# A minibinder against a helical surface of D-ribose pyranase

A glutamate projected from a helix of the target, D-ribose pyranase, with a nonpolar patch of valines and leucine to one side and basic side chains to the other. Against this site lay a helical minibinder of 93 residues.

Target sequence: MKKTPLLNVALSRVIAGMGHGDILVIGDAGLPVPPGVELIDLAITPGLPDFASVLRVVLSELQVERHVLAEEMQKVVPPALVEIERLKGKLGKREWLTHEDFKVLSRSARAVVRTGECQPYSNIALISGVTF

Starting binder: GEEQRRQEAEIARKANKLLVRLYNFEDIIEDKDFDAKAGYKAIKEIKETIAELEKRFAQNPESAVVRKARRTVAEGKIAFAELQTMFGARKAQ

Predicted starting complex, target first:
Amino acid sequence: MKKTPLLNVALSRVIAGMGHGDILVIGDAGLPVPPGVELIDLAITPGLPDFASVLRVVLSELQVERHVLAEEMQKVVPPALVEIERLKGKLGKREWLTHEDFKVLSRSARAVVRTGECQPYSNIALISGVTF
Amino acid sequence: GEEQRRQEAEIARKANKLLVRLYNFEDIIEDKDFDAKAGYKAIKEIKETIAELEKRFAQNPESAVVRKARRTVAEGKIAFAELQTMFGARKAQ
Repeated sequence: MKKTPLLNVALSRVIAGMGHGDILVIGDAGLPVPPGVELIDLAITPGLPDFASVLRVVLSELQVERHVLAEEMQKVVPPALVEIERLKGKLGKREWLTHEDFKVLSRSARAVVRTGECQPYSNIALISGVTF
Repeated sequence: GEEQRRQEAEIARKANKLLVRLYNFEDIIEDKDFDAKAGYKAIKEIKETIAELEKRFAQNPESAVVRKARRTVAEGKIAFAELQTMFGARKAQ
């Protein structure tokens, strides 16, 4: 079996294929997925898997140079934001967009990873960096 | 009821806010371009958030949400004390 924390086949394939500047979105259960963007649906039931667990596993495999959050997350202060702040050293530079502009950005994503997270605005766009 | 659920949601949100403020304070302390004024503002905001949570604990019946938030505040106070020591050391540099 794989030795790393990331076991998911589709997510492993997508991350392995991502180049510099490619975008991976991790979203709550309600985030719309734009037409033409690959959906990696991990959601089983409300709360499973939670956003934080998925983010940790993704960051074990993906080099990130910057990330994007919705401005509305600052008002709601979901558990996702607590974990994002804990992991800030692995996320590079932060950019804030309105939730509507975040959804526009997601049209350019390589894939959207859907979690079972049910707290609103629990979404992040991860922009791939390089290890060299 | 609805009022209790609303109060518990607000308690959970403020407990999350405390944790976010603690991580922000840590970032200020570790920033290459150290900003002591931002550090003092962060200290004030953390103290206010703790005080608001403790007031809400007194005003609400015990529940799983309130107990979790009490643990968050207790652990947060310990972390806050450690960060204030680090802030003082950084100012001396």

All structures and binding effects described here came from computational prediction, not from experiment.

The binder initially met the target through its first helix. Arg13, Asn16, Lys17, Leu19 and Val20 covered the target's Val76, Val77, Leu81 and Val82, while Tyr23 and Asp27 faced its Glu85, Arg86 and Lys88. Each replacement was made in the working design, meaning the best binder up to that point.

## Design 1: arginine 13 to phenylalanine

Changing arginine 13 to phenylalanine was predicted to destabilize the complex severely. The arginine had rested against the target's Val76 and Val77, whereas the variant could not be placed reliably. A rigid ring may have fitted these valines less well than a flexible chain.

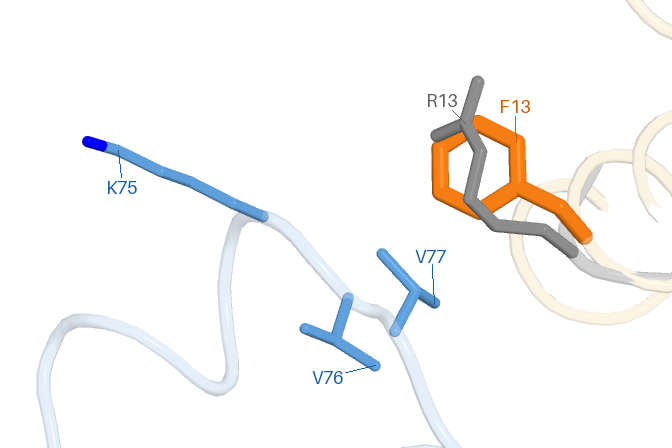
Arginine 13 to phenylalanine near target Val76 and Val77, with the old side chain gray, the new one orange and target residues blue. These views use one predicted model apiece and draw its polar contacts as dashes; the description keeps to bonds found in a majority of the models.

## Design 2: valine 20 to methionine

With valine 20 changed to methionine, the binder scored far below the working design. Both side chains touched the target's Leu81, Val82 and Glu85, but binder Lys17 lost its contact with target Val77. The longer methionine may have nudged the helices apart.

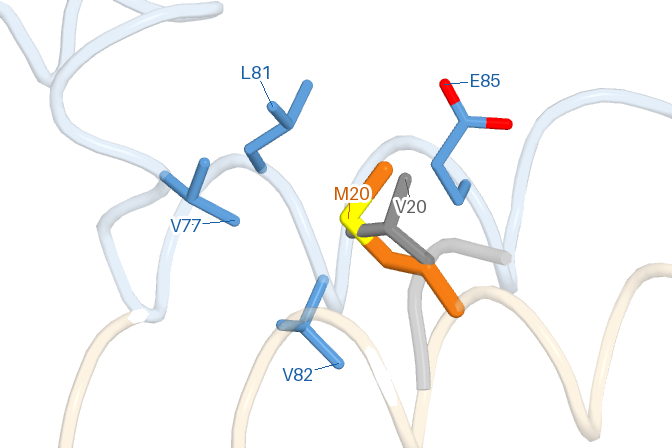
Valine 20 to methionine beside target Leu81, Val82 and Glu85.

## Design 3: asparagine 16 to leucine

Much weaker binding was predicted for asparagine 16 to leucine. The asparagine had lain against target Val82 and hydrogen-bonded to the backbone of Val77. Leucine, similar in size, cannot make that bond, which probably explains why no dependable arrangement emerged.

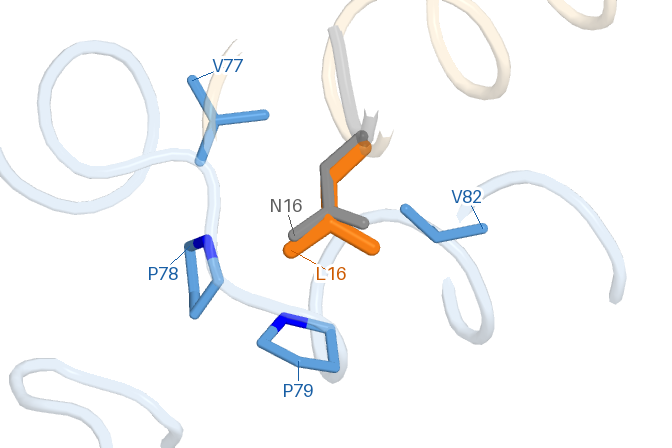
Asparagine 16 to leucine, overlaid on the earlier pose, near target Val77 and Val82.

## Design 4: alanine 64 to serine

Alanine 64 to serine scored level with the working design and was not kept. Neither residue, on the binder's third helix, made lasting contact with the target.

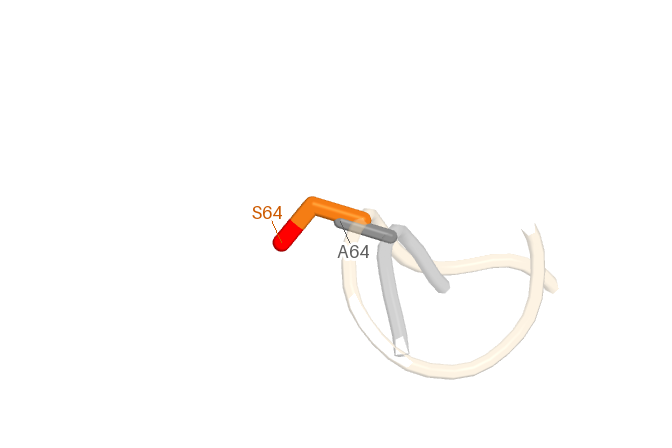
Alanine 64 to serine, with no target residue nearby.

## Design 5: asparagine 16 to leucine, valine 20 to isoleucine

Pairing asparagine 16 to leucine with valine 20 to isoleucine was predicted to destabilize the complex greatly. Both original residues had touched target Val82, and the variant's placement was uncertain. Leucine alone had already been very costly, so isoleucine's effect could not be judged.

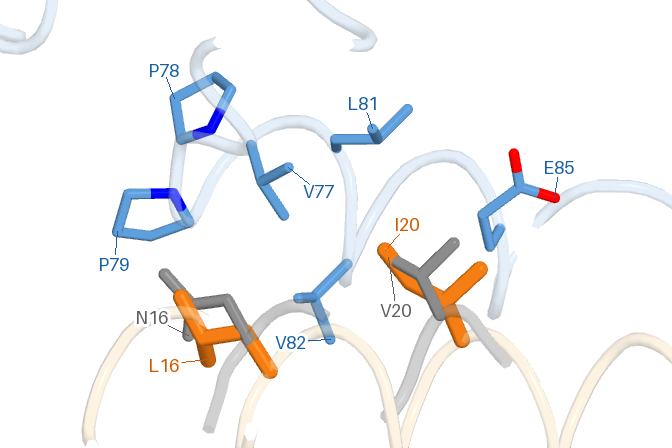
Asparagine 16 to leucine and valine 20 to isoleucine near target Val77, Val82 and Glu85.

## Design 6: arginine 13 to glycine, leucine 19 to valine

A binder combining arginine 13 to glycine with leucine 19 to valine was predicted to bind more weakly. Glycine scarcely reached target Val76 and Val77, although the new valine still met Val82. Binder Val20 also lost target Leu81. Reduced nonpolar packing was a plausible cause, though neither replacement was tested alone.

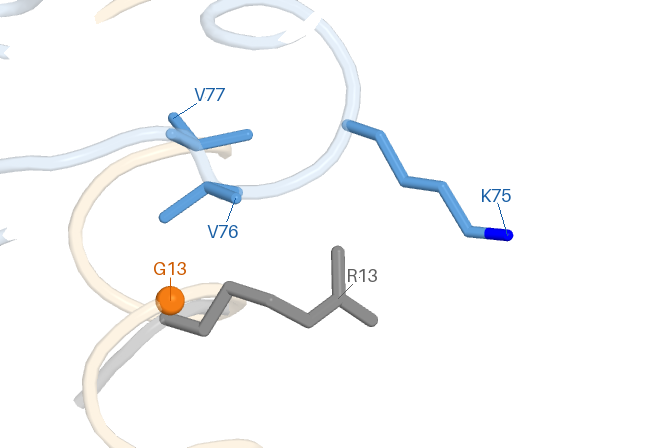
Arginine 13 to glycine beside target Val76 and Val77.

## Design 7: valine 20 to glutamate

Valine 20 to glutamate scored far below the working design, and no clear binding mode remained. In the valine's place, a carboxylate would have faced the target's nonpolar Leu81 and Val82 and like-charged Glu85, presumably a poor setting on both counts.

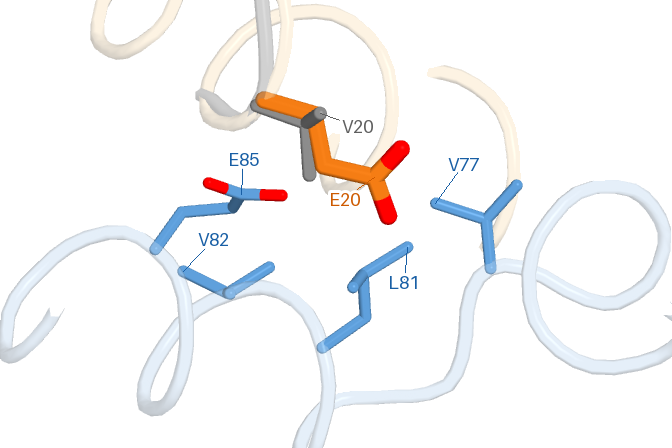
Valine 20 to glutamate, overlaid on the earlier pose, near target Leu81, Val82 and Glu85.

## Design 8: valine 20 to tyrosine

Substantial destabilization was predicted for valine 20 to tyrosine. The binder's position became uncertain, suggesting that the space valine had filled against target Leu81, Val82 and Glu85 could not accommodate a ring.

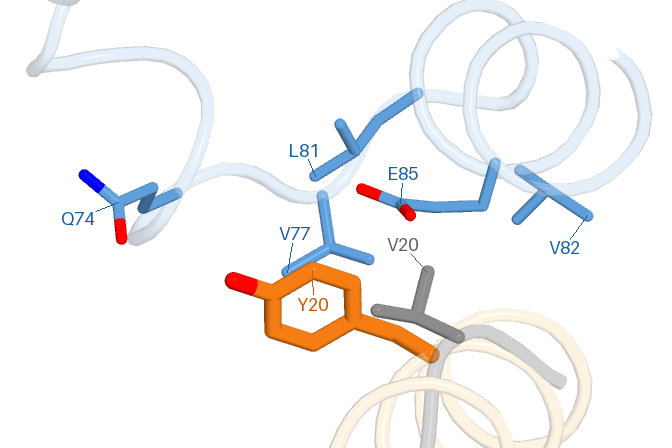
Valine 20 to tyrosine among target Leu81, Val82 and Glu85.

## Design 9: alanine 38 to lysine

Alanine 38 to lysine left predicted binding essentially unchanged and was not retained. This second-helix position had no persistent target contact before or after.

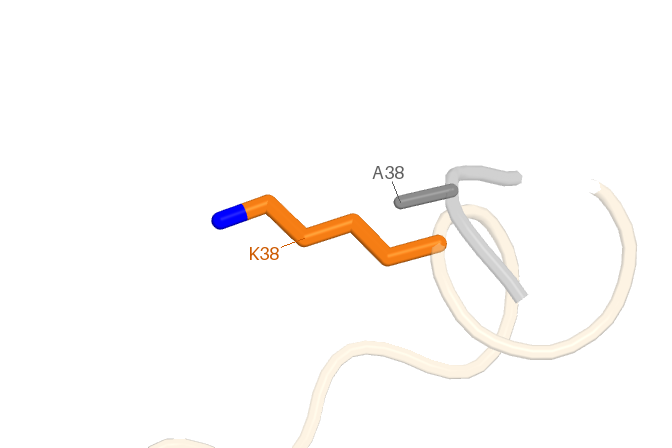
Alanine 38 to lysine, with no target residue in range.

## Design 10: asparagine 16 to phenylalanine

Changing asparagine 16 to phenylalanine was predicted to make the binder bind far more weakly. No trustworthy placement resulted. The ring could not reproduce the hydrogen bond to target Val77 and may also have crowded Val82.

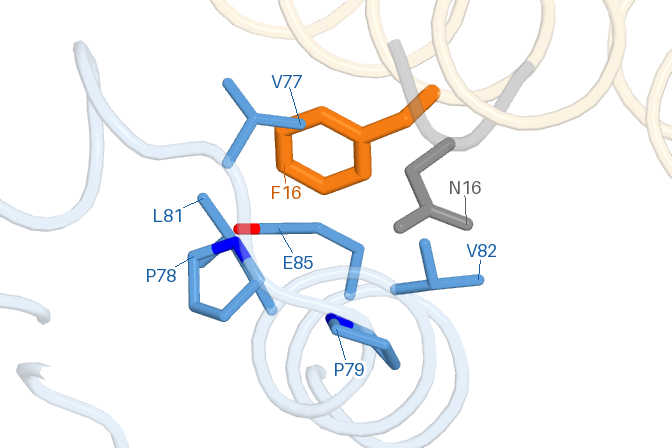
Asparagine 16 to phenylalanine near target Val77, Pro79 and Val82.

## Design 11: arginine 13 to isoleucine, tyrosine 23 to glutamate

Together, arginine 13 to isoleucine and tyrosine 23 to glutamate scored far below the working design. The arginine had covered target Val76 and Val77, and the tyrosine Glu85 and Arg86. The new contacts could not be defined, but lost packing or repulsion from Glu85 could have contributed.

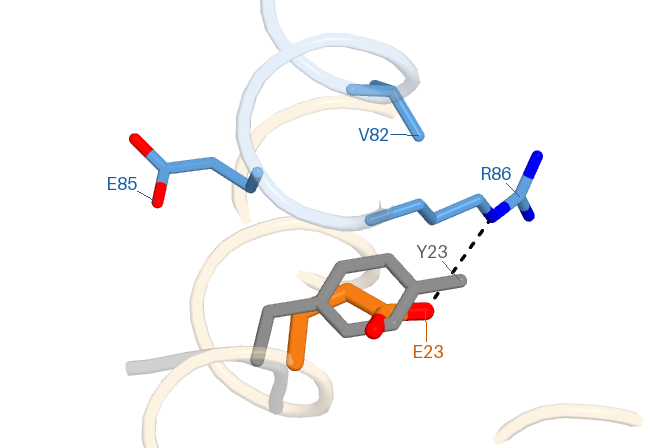
Tyrosine 23 to glutamate beside target Val82, Glu85 and Arg86.

## Design 12: asparagine 16 to leucine, tyrosine 23 to leucine

Asparagine 16 to leucine with tyrosine 23 to leucine was predicted to destabilize the complex sharply. Lacking the amide that bonded to target Val77 and the ring that lay over Glu85 and Arg86, the binder had no settled orientation. The replacement at position 16 could have sufficed to cause this.

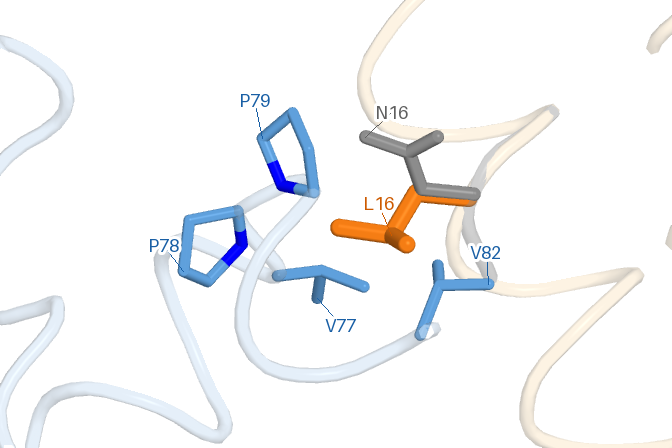
Asparagine 16 to leucine, superimposed on the earlier pose, beside target Val77 and Val82.

## Design 13: asparagine 16 to tyrosine, leucine 19 to phenylalanine

Far weaker binding was predicted when asparagine 16 to tyrosine accompanied leucine 19 to phenylalanine. Two rings replaced residues touching target Val82, and the binder could not be positioned with confidence. Crowding or loss of the bond to target Val77 may have been responsible. The starting sequence remained the working design.

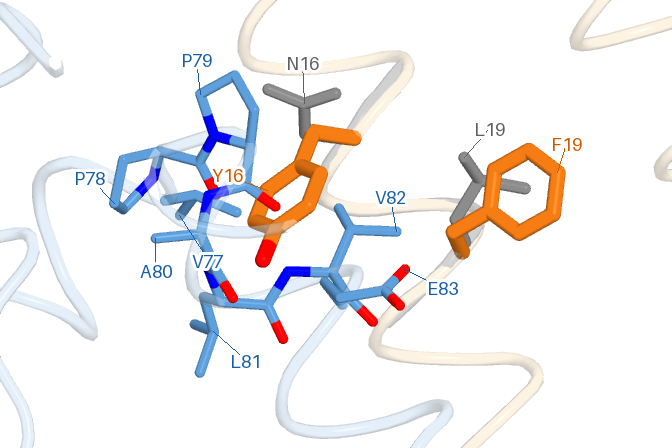
Asparagine 16 to tyrosine and leucine 19 to phenylalanine, overlaid on the earlier pose, near target Val77 and Val82.

## Design 14: asparagine 24 to arginine

Asparagine 24 to arginine was predicted to stabilize the complex and was carried forward. The asparagine, on the first helix, had made no consistent target contact. Arginine lay along target Glu85 and formed a salt bridge with it, apparently outweighing the nearby positive charge of target Arg94.

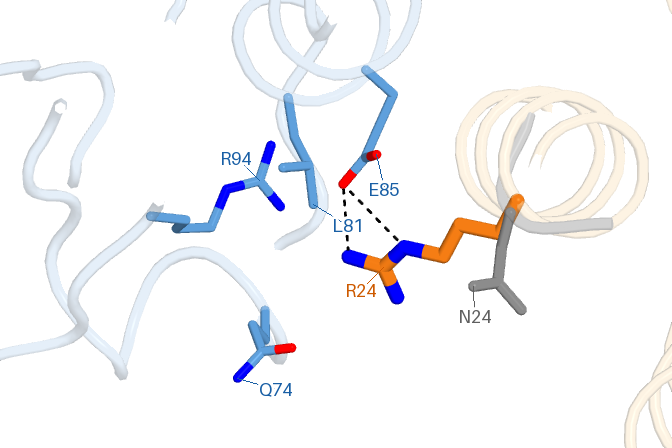
Asparagine 24 to arginine near target Glu85 and Arg94.

## Design 15: lysine 17 to leucine, aspartate 27 to glycine

Lysine 17 to leucine with aspartate 27 to glycine scored above the working design, and both were kept. Leucine only grazed target Val77, where lysine had packed. Glycine gave up the aspartate's salt bridge to target Lys88 but removed a negative charge near Glu85. Lys88 instead gained a salt bridge with binder Glu26 and a backbone hydrogen bond with binder Tyr23. Relieved repulsion and these new pairings may explain the gain, although neither replacement could be credited separately.

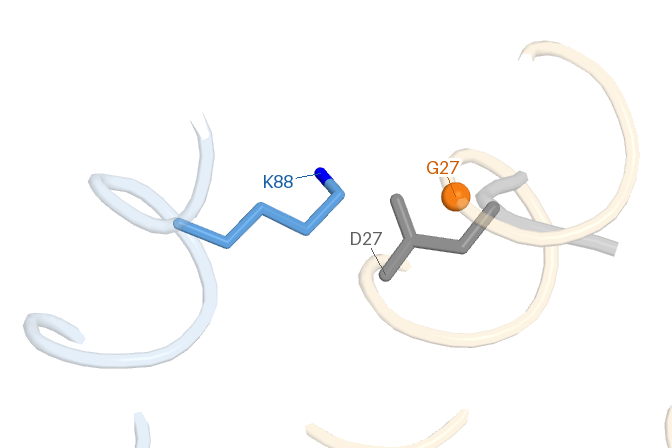
Aspartate 27 to glycine beside target Lys88.

## Design 16: asparagine 16 to phenylalanine, valine 20 to alanine

Combining asparagine 16 to phenylalanine with valine 20 to alanine was predicted to destabilize the complex heavily. The original pair had engaged target Val77, Leu81, Val82 and Glu85, and the variant yielded no credible arrangement. Shrinking a neighbor evidently did not compensate for the ring at position 16.

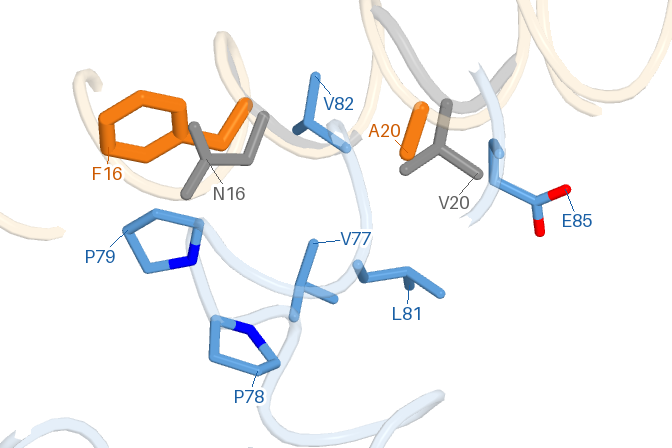
Asparagine 16 to phenylalanine and valine 20 to alanine near target Val77, Leu81 and Val82.

## Design 17: glutamine 84 to lysine

Glutamine 84 to lysine scored on a par with the working design and was set aside. Neither side chain engaged the target steadily from the third helix. Binder Asn16 gained packing against target Val77, without evident benefit.

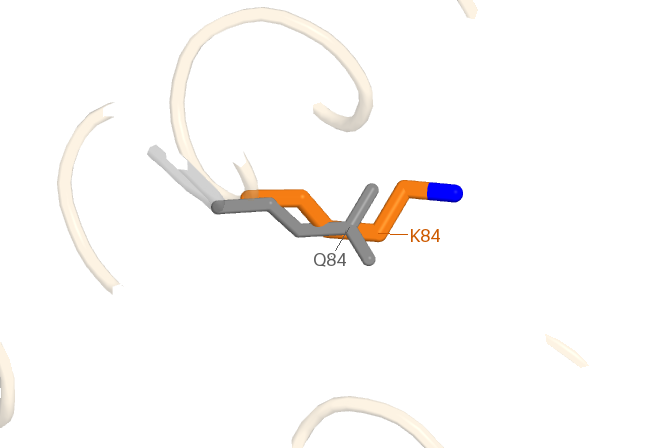
Glutamine 84 to lysine, with no target residue close by.

## Design 18: arginine 24 to threonine

With arginine 24 changed to threonine, the binder was predicted to bind more weakly. The short, neutral side chain hardly reached target Glu85, and that salt bridge disappeared, as did the one between binder Glu26 and target Lys88. Added packing of binder Asn16 against target Val77 seemingly could not offset these losses.

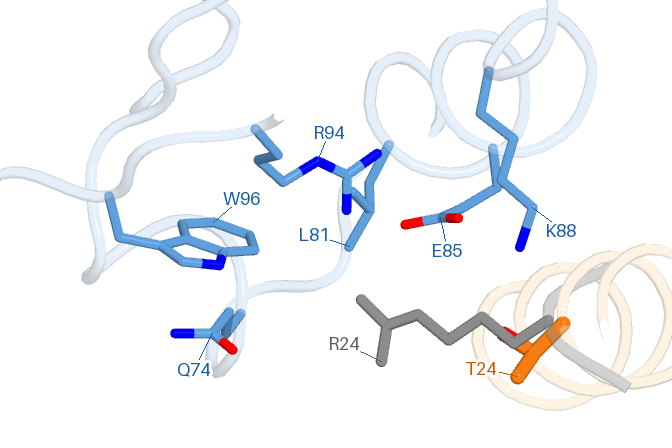
Arginine 24 to threonine near target Glu85, Lys88 and Arg94.

## Design 19: tyrosine 23 to histidine, arginine 24 to aspartate

Tyrosine 23 to histidine with arginine 24 to aspartate scored far below the working design. Histidine preserved the tyrosine's contacts, and binder Asn16 gained packing against target Val77. Aspartate, however, lost target Glu85 and merely brushed Lys88, whose salt bridge to binder Glu26 also vanished. The contacts pointed toward the charge reversal, though a cost from histidine could not be excluded.

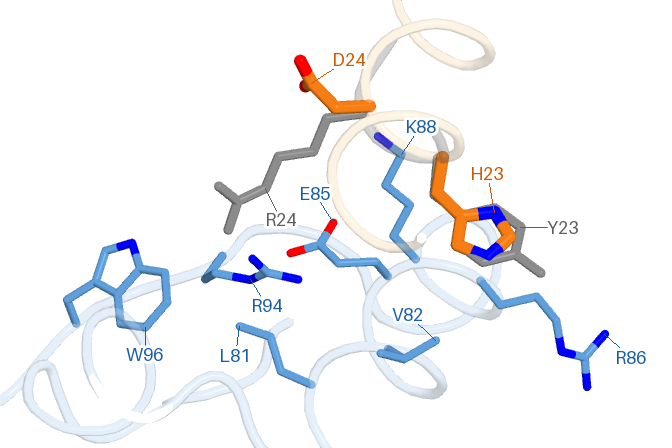
Tyrosine 23 to histidine and arginine 24 to aspartate near target Glu85, Arg86 and Lys88.

## The final design and the target's preferences

Design 15 was the best of the series and scored far above the start, with a confidently predicted interface. It carried lysine 17 to leucine, asparagine 24 to arginine and aspartate 27 to glycine.

Final binder: GEEQRRQEAEIARKANLLLVRLYRFEGIIEDKDFDAKAGYKAIKEIKETIAELEKRFAQNPESAVVRKARRTVAEGKIAFAELQTMFGARKAQ

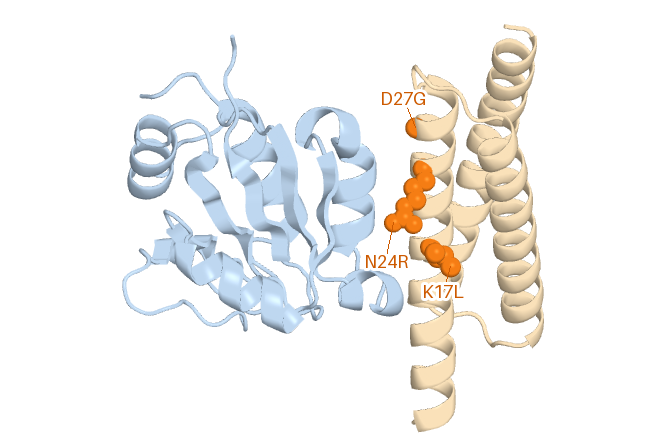
The final complex, with the target pale blue, the binder pale orange and side chains differing from the start as orange spheres.

The predictions favored one binder helix spanning both parts of the site. At the nonpolar end, it offered the long, flexible Arg13 to target Val76 and Val77, the small amide of Asn16 to the Val77 backbone, and the aliphatic Leu19 and compact Val20 to the surface around Val82. At the charged end, binder Tyr23 covered target Glu85 and Arg86, the long, basic Arg24 paired with Glu85, and the acidic Glu26 paired with target Lys88.

The predictions disfavored a ring at binder position 13, nonpolar or aromatic replacements at 16, large or acidic side chains at 20, and short ones at 24. Paired replacements suggested, less firmly, avoiding acids at 23, 24 and 27, around the target's Glu85.